# Review of an antibody Fv against ABC-three component system middle component 6

## The starting design

The starting design was an antibody Fv modelled against ABC-three component system middle component 6 from Methanobrevibacter. Nothing was tested at the bench: all structures and effects on binding were computed.

Target: MILPNKFLEEKDSLLYVGALLLDKLDVPSSVSELWNQVNDNKSVNNYERFIITLDMLYVLNLIELKNDKIRRINNDS

Starting Fv: VH: DVKLQESGGGLVQPGGSLKLSCAASGFTFSGDSMSWVRQTPEKRLEWVAYINKGGSSKYYPDTVKGRFTISRDNAKNTLYLQMNSLKEDTAMYYCARALRLRGSWLVLDVWGAGTTVTVSS VL: DIQMTQSPSSLSASLGGKVTITCKASQDIDNELAWYQHKPGKGPRLLIHYASRLQPGIPSRFSGSGSGRDYSFSISNLEPEDIATYYCLQTDDRYTFGGGTKLEIK

The two are predicted to dock like this:
Amino acid sequence: MILPNKFLEEKDSLLYVGALLLDKLDVPSSVSELWNQVNDNKSVNNYERFIITLDMLYVLNLIELKNDKIRRINNDS
Amino acid sequence: DVKLQESGGGLVQPGGSLKLSCAASGFTFSGDSMSWVRQTPEKRLEWVAYINKGGSSKYYPDTVKGRFTISRDNAKNTLYLQMNSLKEDTAMYYCARALRLRGSWLVLDVWGAGTTVTVSS
Amino acid sequence: DIQMTQSPSSLSASLGGKVTITCKASQDIDNELAWYQHKPGKGPRLLIHYASRLQPGIPSRFSGSGSGRDYSFSISNLEPEDIATYYCLQTDDRYTFGGGTKLEIK
């Protein structure tokens, strides 16, 4: 309930970057294609943070890798 | 009623440029992704551009990449296609709304009537 | 890139009859397949999505089926307004249309 410090801001920032990446995955994308779309975004910051965010999305079962492309998992079926 | 209306087509010389517009009404334009699709003189349909609802994500096939730019003005409910270095691009150009439908990903559910682009040497 | 092979390219049928059109994908597309009707002077009209799900307002005489790489579209009880060109579209990775099928009614 009480979450008013820097650790929470960094955590929210990773979740924010995760949502930003998901928004760009309406169309399946290679890692390099997705990076090229976000590499100038200040919230993404750098490549290491980008990869960590992708790992988070994968662990949360929000993305998958199919045919060497990242895609959102469709849960409407 | 959801409506899309393309405009800006015309005759252009090879190497020239042209900007198409698509006016949207009857839905919350800023909430939906959009695409441009063209029909060639051979009656084949070819996708040429995609843009997400906020305009932050854009995709193109290799045939037009680097020459075409999709953009949108959500305040004006208008979608654009800037076409440069025109060559084998003669076609009827359609704008279409891309929606996530139950079970389907980004299906093109509503289309305009199209605008004709002719590239004549 | 996913290729879509649509057959036949044209066909002619009698009123009240049934026709079937097929699309074959170059890889499994997980039912991410739509069918469109296209008439001159108008934009394409979405009939079916997810291989078999009819759009609201589309008559039940239109149907779709298939899975994996192989998909079919049928129109039963053909009516004069069904004169059109029909296209499949895969949406699994980007967009690829089939080559189209021109339907004529005698």

Binder residues carry HC (heavy chain) or LC (light chain) and are numbered sequentially along each chain. Residues with no prefix belong to the target.

CDR-H2 lay against the target from Lys24 to Gln37, with HC Tyr50 and HC Tyr59 both resting on Val27. CDR-H3 reached Asp26, Arg72 and Asn74. LC Asp30, LC Asp92 and LC Asp93 formed salt bridges with a basic patch of Lys66, Lys69 and Arg71, while LC Arg94 paired with Glu33. Each round was compared with the baseline, the best design up to that point.

## CDR-H3 and neighbouring loops

With HC Arg100 to Asn installed in round 1, the Fv was predicted to be a roughly equivalent binder. The arginine had hydrogen-bonded to Asn74 but sat near the like-charged Arg72, whereas asparagine made no lasting contact. Losing an attraction and a repulsion together may have evened out. The baseline stood.

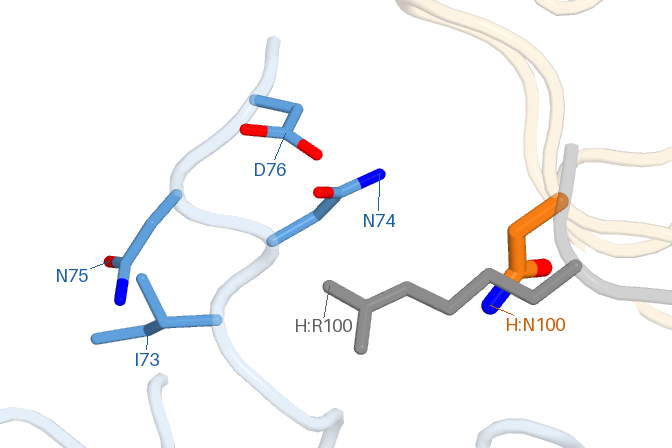
HC Arg100 to Asn near target Asn74 and Asp76, with the old side chain gray, the new one orange and target residues blue. These views use one predicted model apiece and draw its polar contacts as dashes; the text follows the consensus of the predictions, so the two can differ.

Round 2 combined HC Arg102 to Lys, HC Gly103 to Asp and LC Tyr50 to Phe, and the variant was modelled as about equally effective. The two HC positions had only grazed the target around Asp76, and none of the new residues engaged it steadily. Their peripheral placement probably explained the indifference, and none was kept.

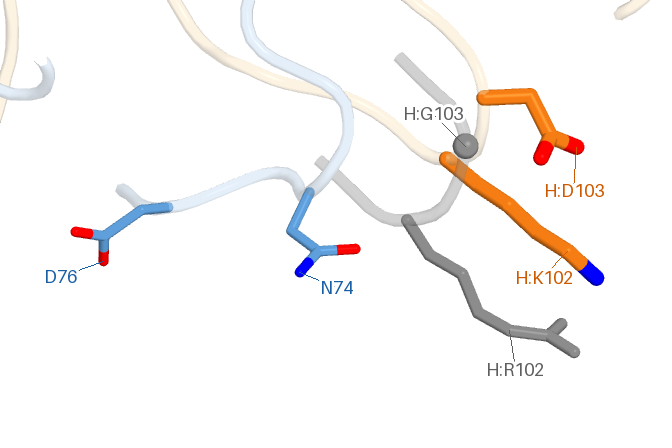
HC Gly103 to Asp and HC Arg102 to Lys, with target Asn74 and Asp76.

In round 3, HC Tyr50 to Met with HC Arg100 to Leu produced looser predicted binding, and both were dropped. No reliable pose emerged, so new contacts could not be read. Since HC Arg100 had already proved replaceable, suspicion fell on losing the tyrosine, which had bonded to Asp26 and covered Val27.

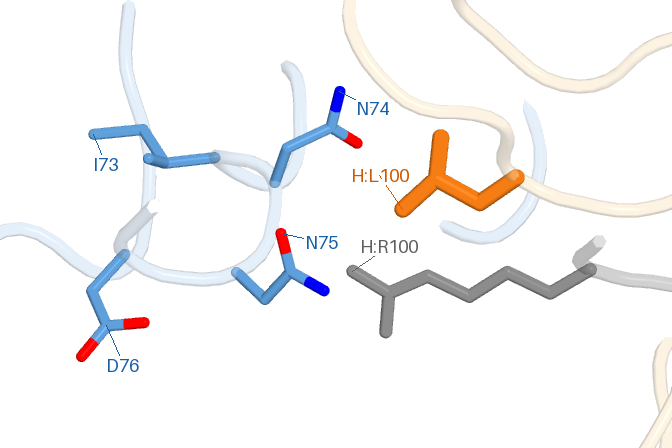
HC Arg100 to Leu, with target Ile73 through Asp76.

## CDR-H2, CDR-H3 and the acidic LC loops

When round 4 introduced HC Ser57 to Ala, HC Arg102 to Pro and LC Asp30 to Glu, predicted binding improved. HC Ala57 traded a hydrogen bond to Gln37 for packing against Lys24. HC Pro102 still only brushed Asp76, and LC Glu30 kept the bridge to Lys66.

Nearby, HC Asn52 gained a bond to the Asp23 backbone and the HC Lys58 backbone gained one to Gln37, though HC Tyr50 lost its bond to Asp26. CDR-H2 may have seated better, but no substitution could be credited alone. All three entered the baseline.

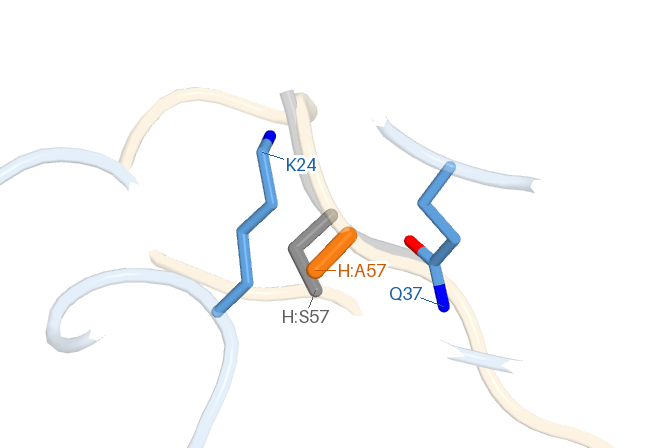
HC Ser57 to Ala, with target Lys24 and Gln37.

With HC Trp105 to Arg installed in round 5, the Fv was predicted to be a far superior binder. Tryptophan had lain across Asp26, Arg71, Arg72 and Asn74. Arginine formed a salt bridge with Glu64, bonded to the Arg72 backbone and packed along Arg71 despite their shared charge.

LC Glu30 also gained a bridge to Arg71, perhaps offsetting that repulsion, and LC Asp93 bonded to Asn67. This polar surface seemed to prefer a long, charged hydrogen-bond donor to a broad ring. The substitution was carried forward.

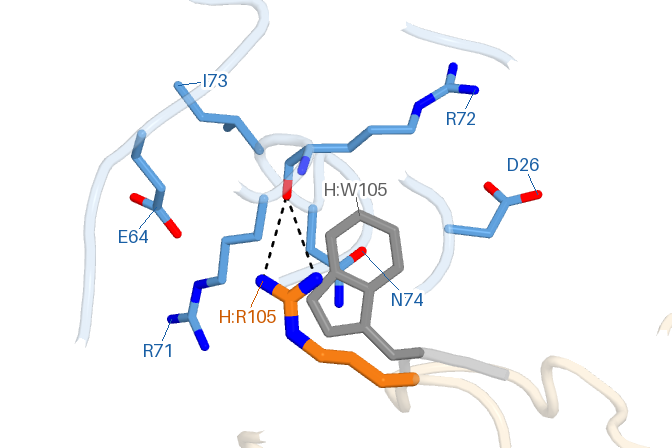
HC Trp105 to Arg, with target Asp26, Glu64, Arg71, Arg72 and Asn74.

The round 6 variant, carrying HC Tyr59 to Ser, HC Arg105 to Asp and LC Asp28 to Ser, was predicted to be a much weaker binder and was rejected. It had no dependable pose. HC Tyr59 had packed against Val27, Ser29, Glu33 and Gln37 while bonding to Ser29 and the Lys24 backbone, a span serine could hardly cover. HC Asp105 would also have put negative charge by Glu64. LC Asp28 had bound Lys66 through its backbone, so its side chain may have mattered less.

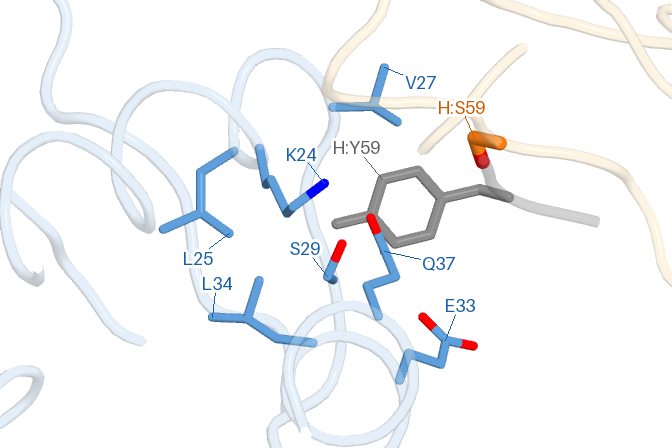
HC Tyr59 to Ser, with target Lys24, Val27, Ser29, Glu33 and Gln37.

In round 7, HC Tyr59 to Thr, HC Gly103 to Ala and LC Asp93 to Ser produced far looser predicted binding. The pose was again uncertain. Besides removing the tyrosine ring, the set removed the charge paired with Lys69 and altered a glycine whose backbone now bonded to Asp76. Any of these could have contributed, and none was retained.

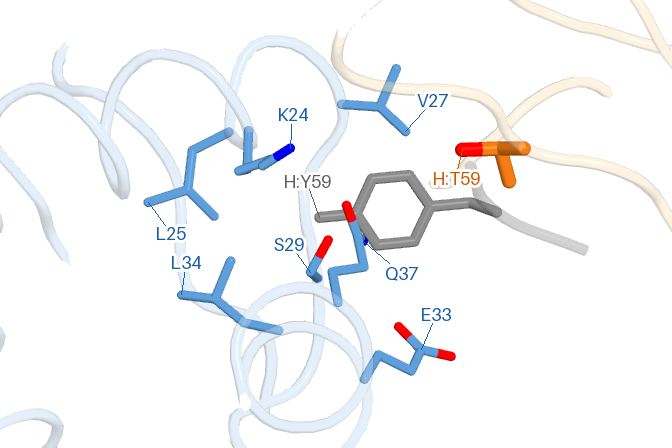
HC Tyr59 to Thr, with target Lys24, Val27, Ser29, Glu33 and Gln37.

## CDR-H2 at Asp23 and Val27

When HC Tyr50 to Leu was introduced in round 8, predicted binding weakened. Leucine only skimmed Asp26 and Val27, where tyrosine had packed against the valine, and HC Tyr59 lost its hold on Ser29. New bonds to Asp23 and Asp26 did not compensate. Together with the methionine variant, this suggested that hydrophobicity could not replace the ring's shape and reach. Tyrosine stayed.

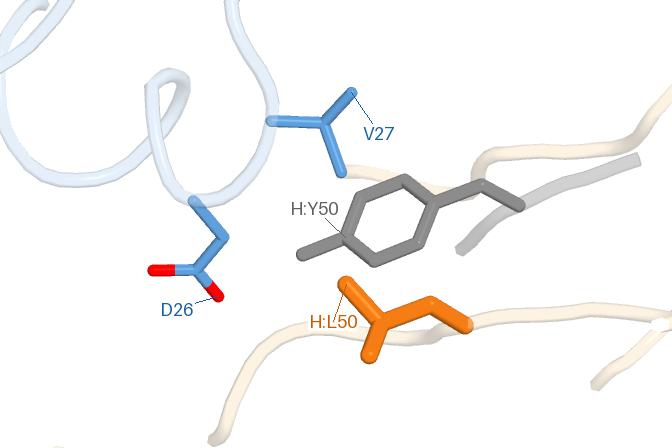
HC Tyr50 to Leu, with target Asp26 and Val27.

With HC Asn52 to Ser installed in round 9, the Fv was modelled as an inferior binder. Asparagine had bonded to the Asp23 backbone, but serine was apparently too short and hardly met that residue. The baseline was unchanged.

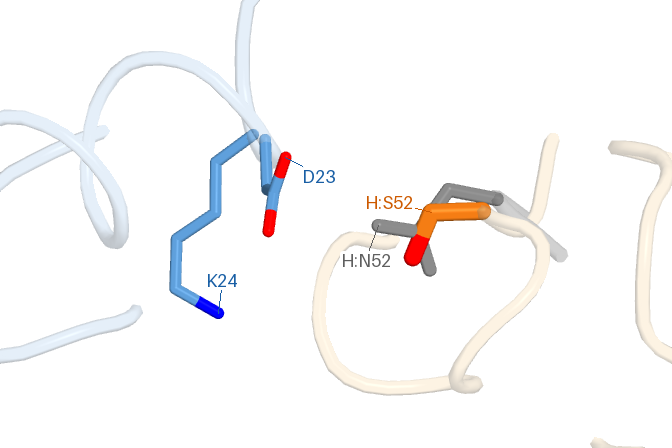
HC Asn52 to Ser, with target Asp23 and Lys24.

## The LC at the basic patch

As a variant of the baseline, LC Glu30 to Gln in round 10 was predicted to bind about equally well. Salt bridges to Lys66 and Arg71 gave way to a hydrogen bond with Arg71. The charge may have been dispensable because LC Asp92 also paired with both residues. Glutamate was retained.

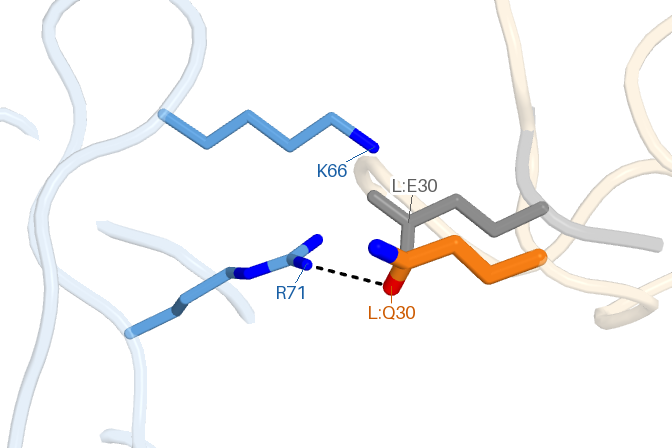
LC Glu30 to Gln, with target Lys66 and Arg71.

In round 11, LC Asp93 to Trp produced much looser computed binding and was discarded. Tryptophan packed against Pro28, Ser29, Ser30 and Lys69, but gave up the Lys69 salt bridge and the Asn67 hydrogen bond. LC Gln27, LC Asp28 and LC Asp92 each lost a hydrogen bond too. The bulky ring seemed to disrupt a polar network worth more than the added packing.

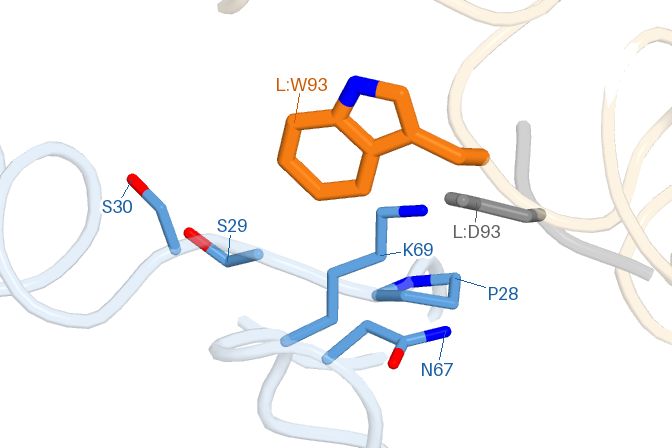
LC Asp93 to Trp, with target Pro28, Ser29, Ser30, Asn67 and Lys69.

## CDR-H3 and the target's C-terminal end

When round 12 introduced HC Arg100 to Lys and LC Glu32 to Gln, predicted binding improved, and both joined the baseline. By then HC Arg100 was only grazing Asn74, whereas lysine formed a salt bridge with Asp76. LC residue 32 made marginal contact with Asn74 before and after. The new bridge was the likelier cause, though neither substitution was tried alone.

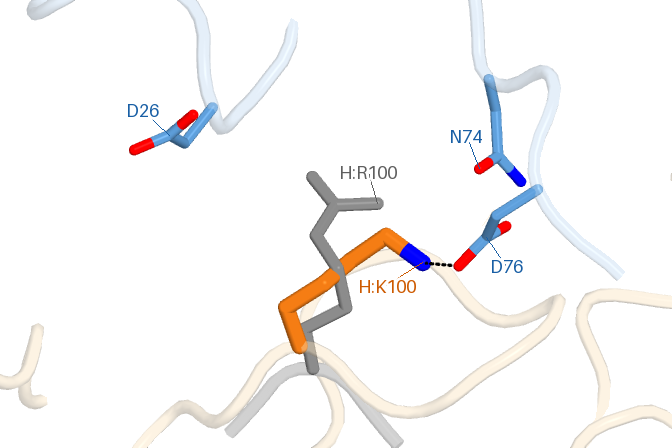
HC Arg100 to Lys, with target Asp26, Asn74 and Asp76.

With HC Gly103 to Tyr and HC Arg105 to His installed in round 13, the Fv was predicted to be a far inferior binder. Tyrosine packed against Asp76 and Ser77 in place of glycine's backbone bonds to Asn74 and Asp76. Histidine, shorter than arginine and mostly neutral, lost Glu64 and Arg72, and LC Glu30 lost its Arg71 bridge. Either substitution could have been costly, and both were dropped.

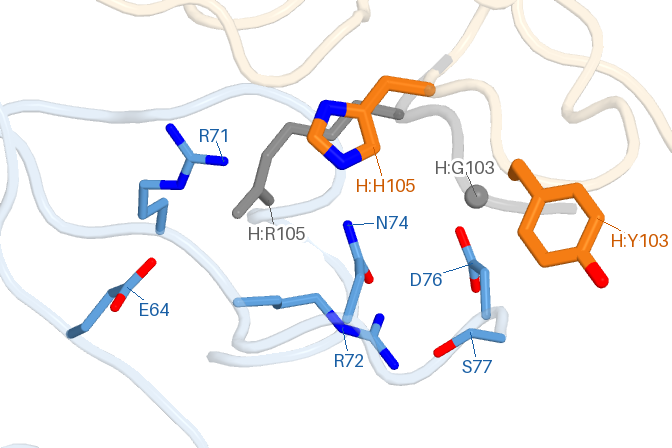
HC Arg105 to His and HC Gly103 to Tyr, with target Glu64, Arg71, Arg72, Asn74, Asp76 and Ser77.

## CDR-H2 and the LC around Lys24 and Glu33

The round 14 variant, HC Ser56 to Arg with LC Arg53 to Pro, was modelled as a much weaker binder and was not kept. HC Arg56 gained a salt bridge to Asp23 and preserved the backbone bond to Lys24, but lost serine's side-chain bond. Elsewhere, HC Lys65 lost its bridge to Glu33. LC Arg53 had scarcely reached Ser77, and proline made no stable contact. These changes did not clearly explain so large a drop; proline may have strained CDR-L2.

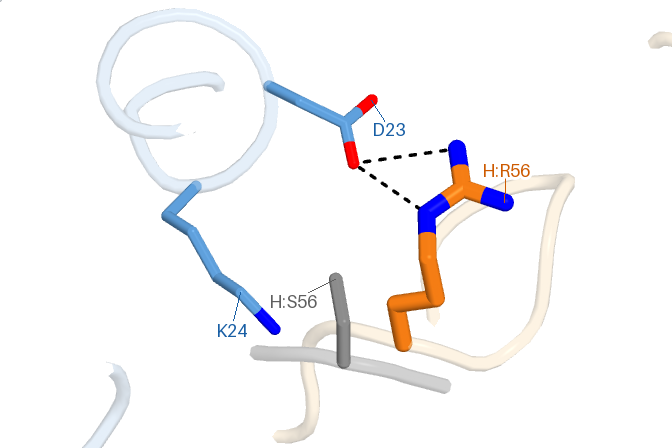
HC Ser56 to Arg, with target Asp23 and Lys24.

In round 15, HC Lys58 to His with LC Arg94 to Ala produced looser predicted binding, leaving the baseline in place. HC His58 lost the backbone bond to Gln37. LC Arg94 had bridged to Glu33, bonded to the Pro28 backbone and packed against Val27 and Lys69, while alanine only brushed Val27 and Pro28. HC Tyr59 also slipped from Ser29 and Glu33, suggesting that these neighbours supported one another.

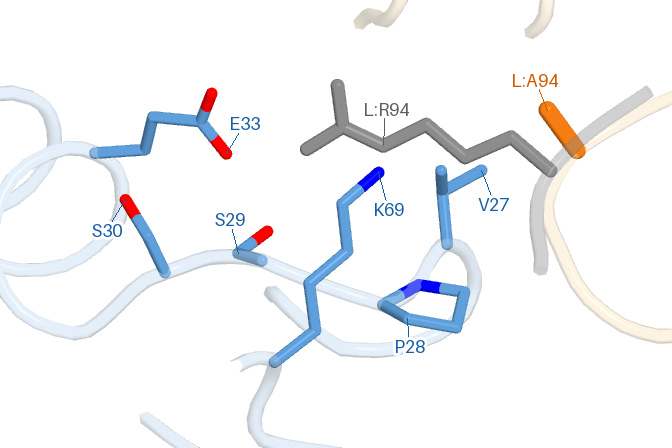
LC Arg94 to Ala, with target Val27, Pro28, Glu33 and Lys69.

When round 16 introduced HC Lys58 to Arg, HC Arg105 to Ser and LC Arg94 to Leu, predicted binding weakened sharply. Neither new HC residue held a steady contact. LC Leu94 kept the Val27 packing but none of arginine's polar bonds. Losing the bridges to both Glu33 and Glu64 was a plausible cause, and the set was rejected.

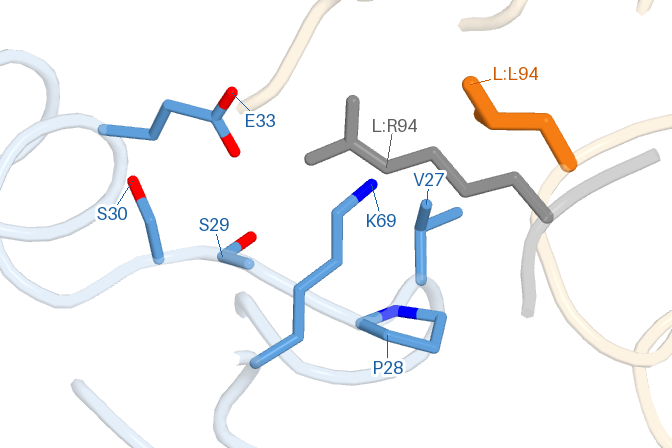
LC Arg94 to Leu, with target Val27, Pro28, Glu33 and Lys69.

## What the target wants

The best design came from round 12. It carried HC Ala57, HC Lys100, HC Pro102, HC Arg105, LC Glu30 and LC Gln32, had a confidently modelled interface, and was predicted to bind far better than the start.

Final Fv: VH: DVKLQESGGGLVQPGGSLKLSCAASGFTFSGDSMSWVRQTPEKRLEWVAYINKGGSAKYYPDTVKGRFTISRDNAKNTLYLQMNSLKEDTAMYYCARALKLPGSRLVLDVWGAGTTVTVSS VL: DIQMTQSPSSLSASLGGKVTITCKASQDIENQLAWYQHKPGKGPRLLIHYASRLQPGIPSRFSGSGSGRDYSFSISNLEPEDIATYYCLQTDDRYTFGGGTKLEIK

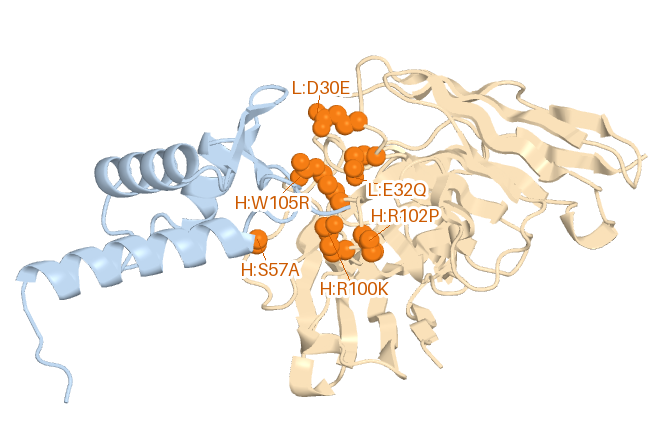
The final complex, with the target pale blue, the binder pale orange and side chains that differ from the start as orange spheres.

The predictions favored charges matched to individual target residues. The clearest cases, each isolated by a single substitution, were HC Arg105 reaching Glu64 and LC Asp93 facing Lys69 and Asn67. Grouped substitutions also supported HC Lys100 at Asp76 and LC Arg94 at Glu33. LC Asp92 paired with Lys66 and Arg71 but was never varied, while LC residue 30 tolerated a neutral amide.

Around Val27, the predictions favored aromatic side chains at HC Tyr50 and, less directly, HC Tyr59, with HC Asn52 long enough to reach the Asp23 backbone. HC Ser56 and HC Gly103 looked safest left small, though neither was changed alone.

They disfavored shortening the contact arginines, removing the CDR-H2 rings and crowding LC residue 93. Extra packing or a new salt bridge was no guarantee of better predicted binding when existing polar contacts were lost with it.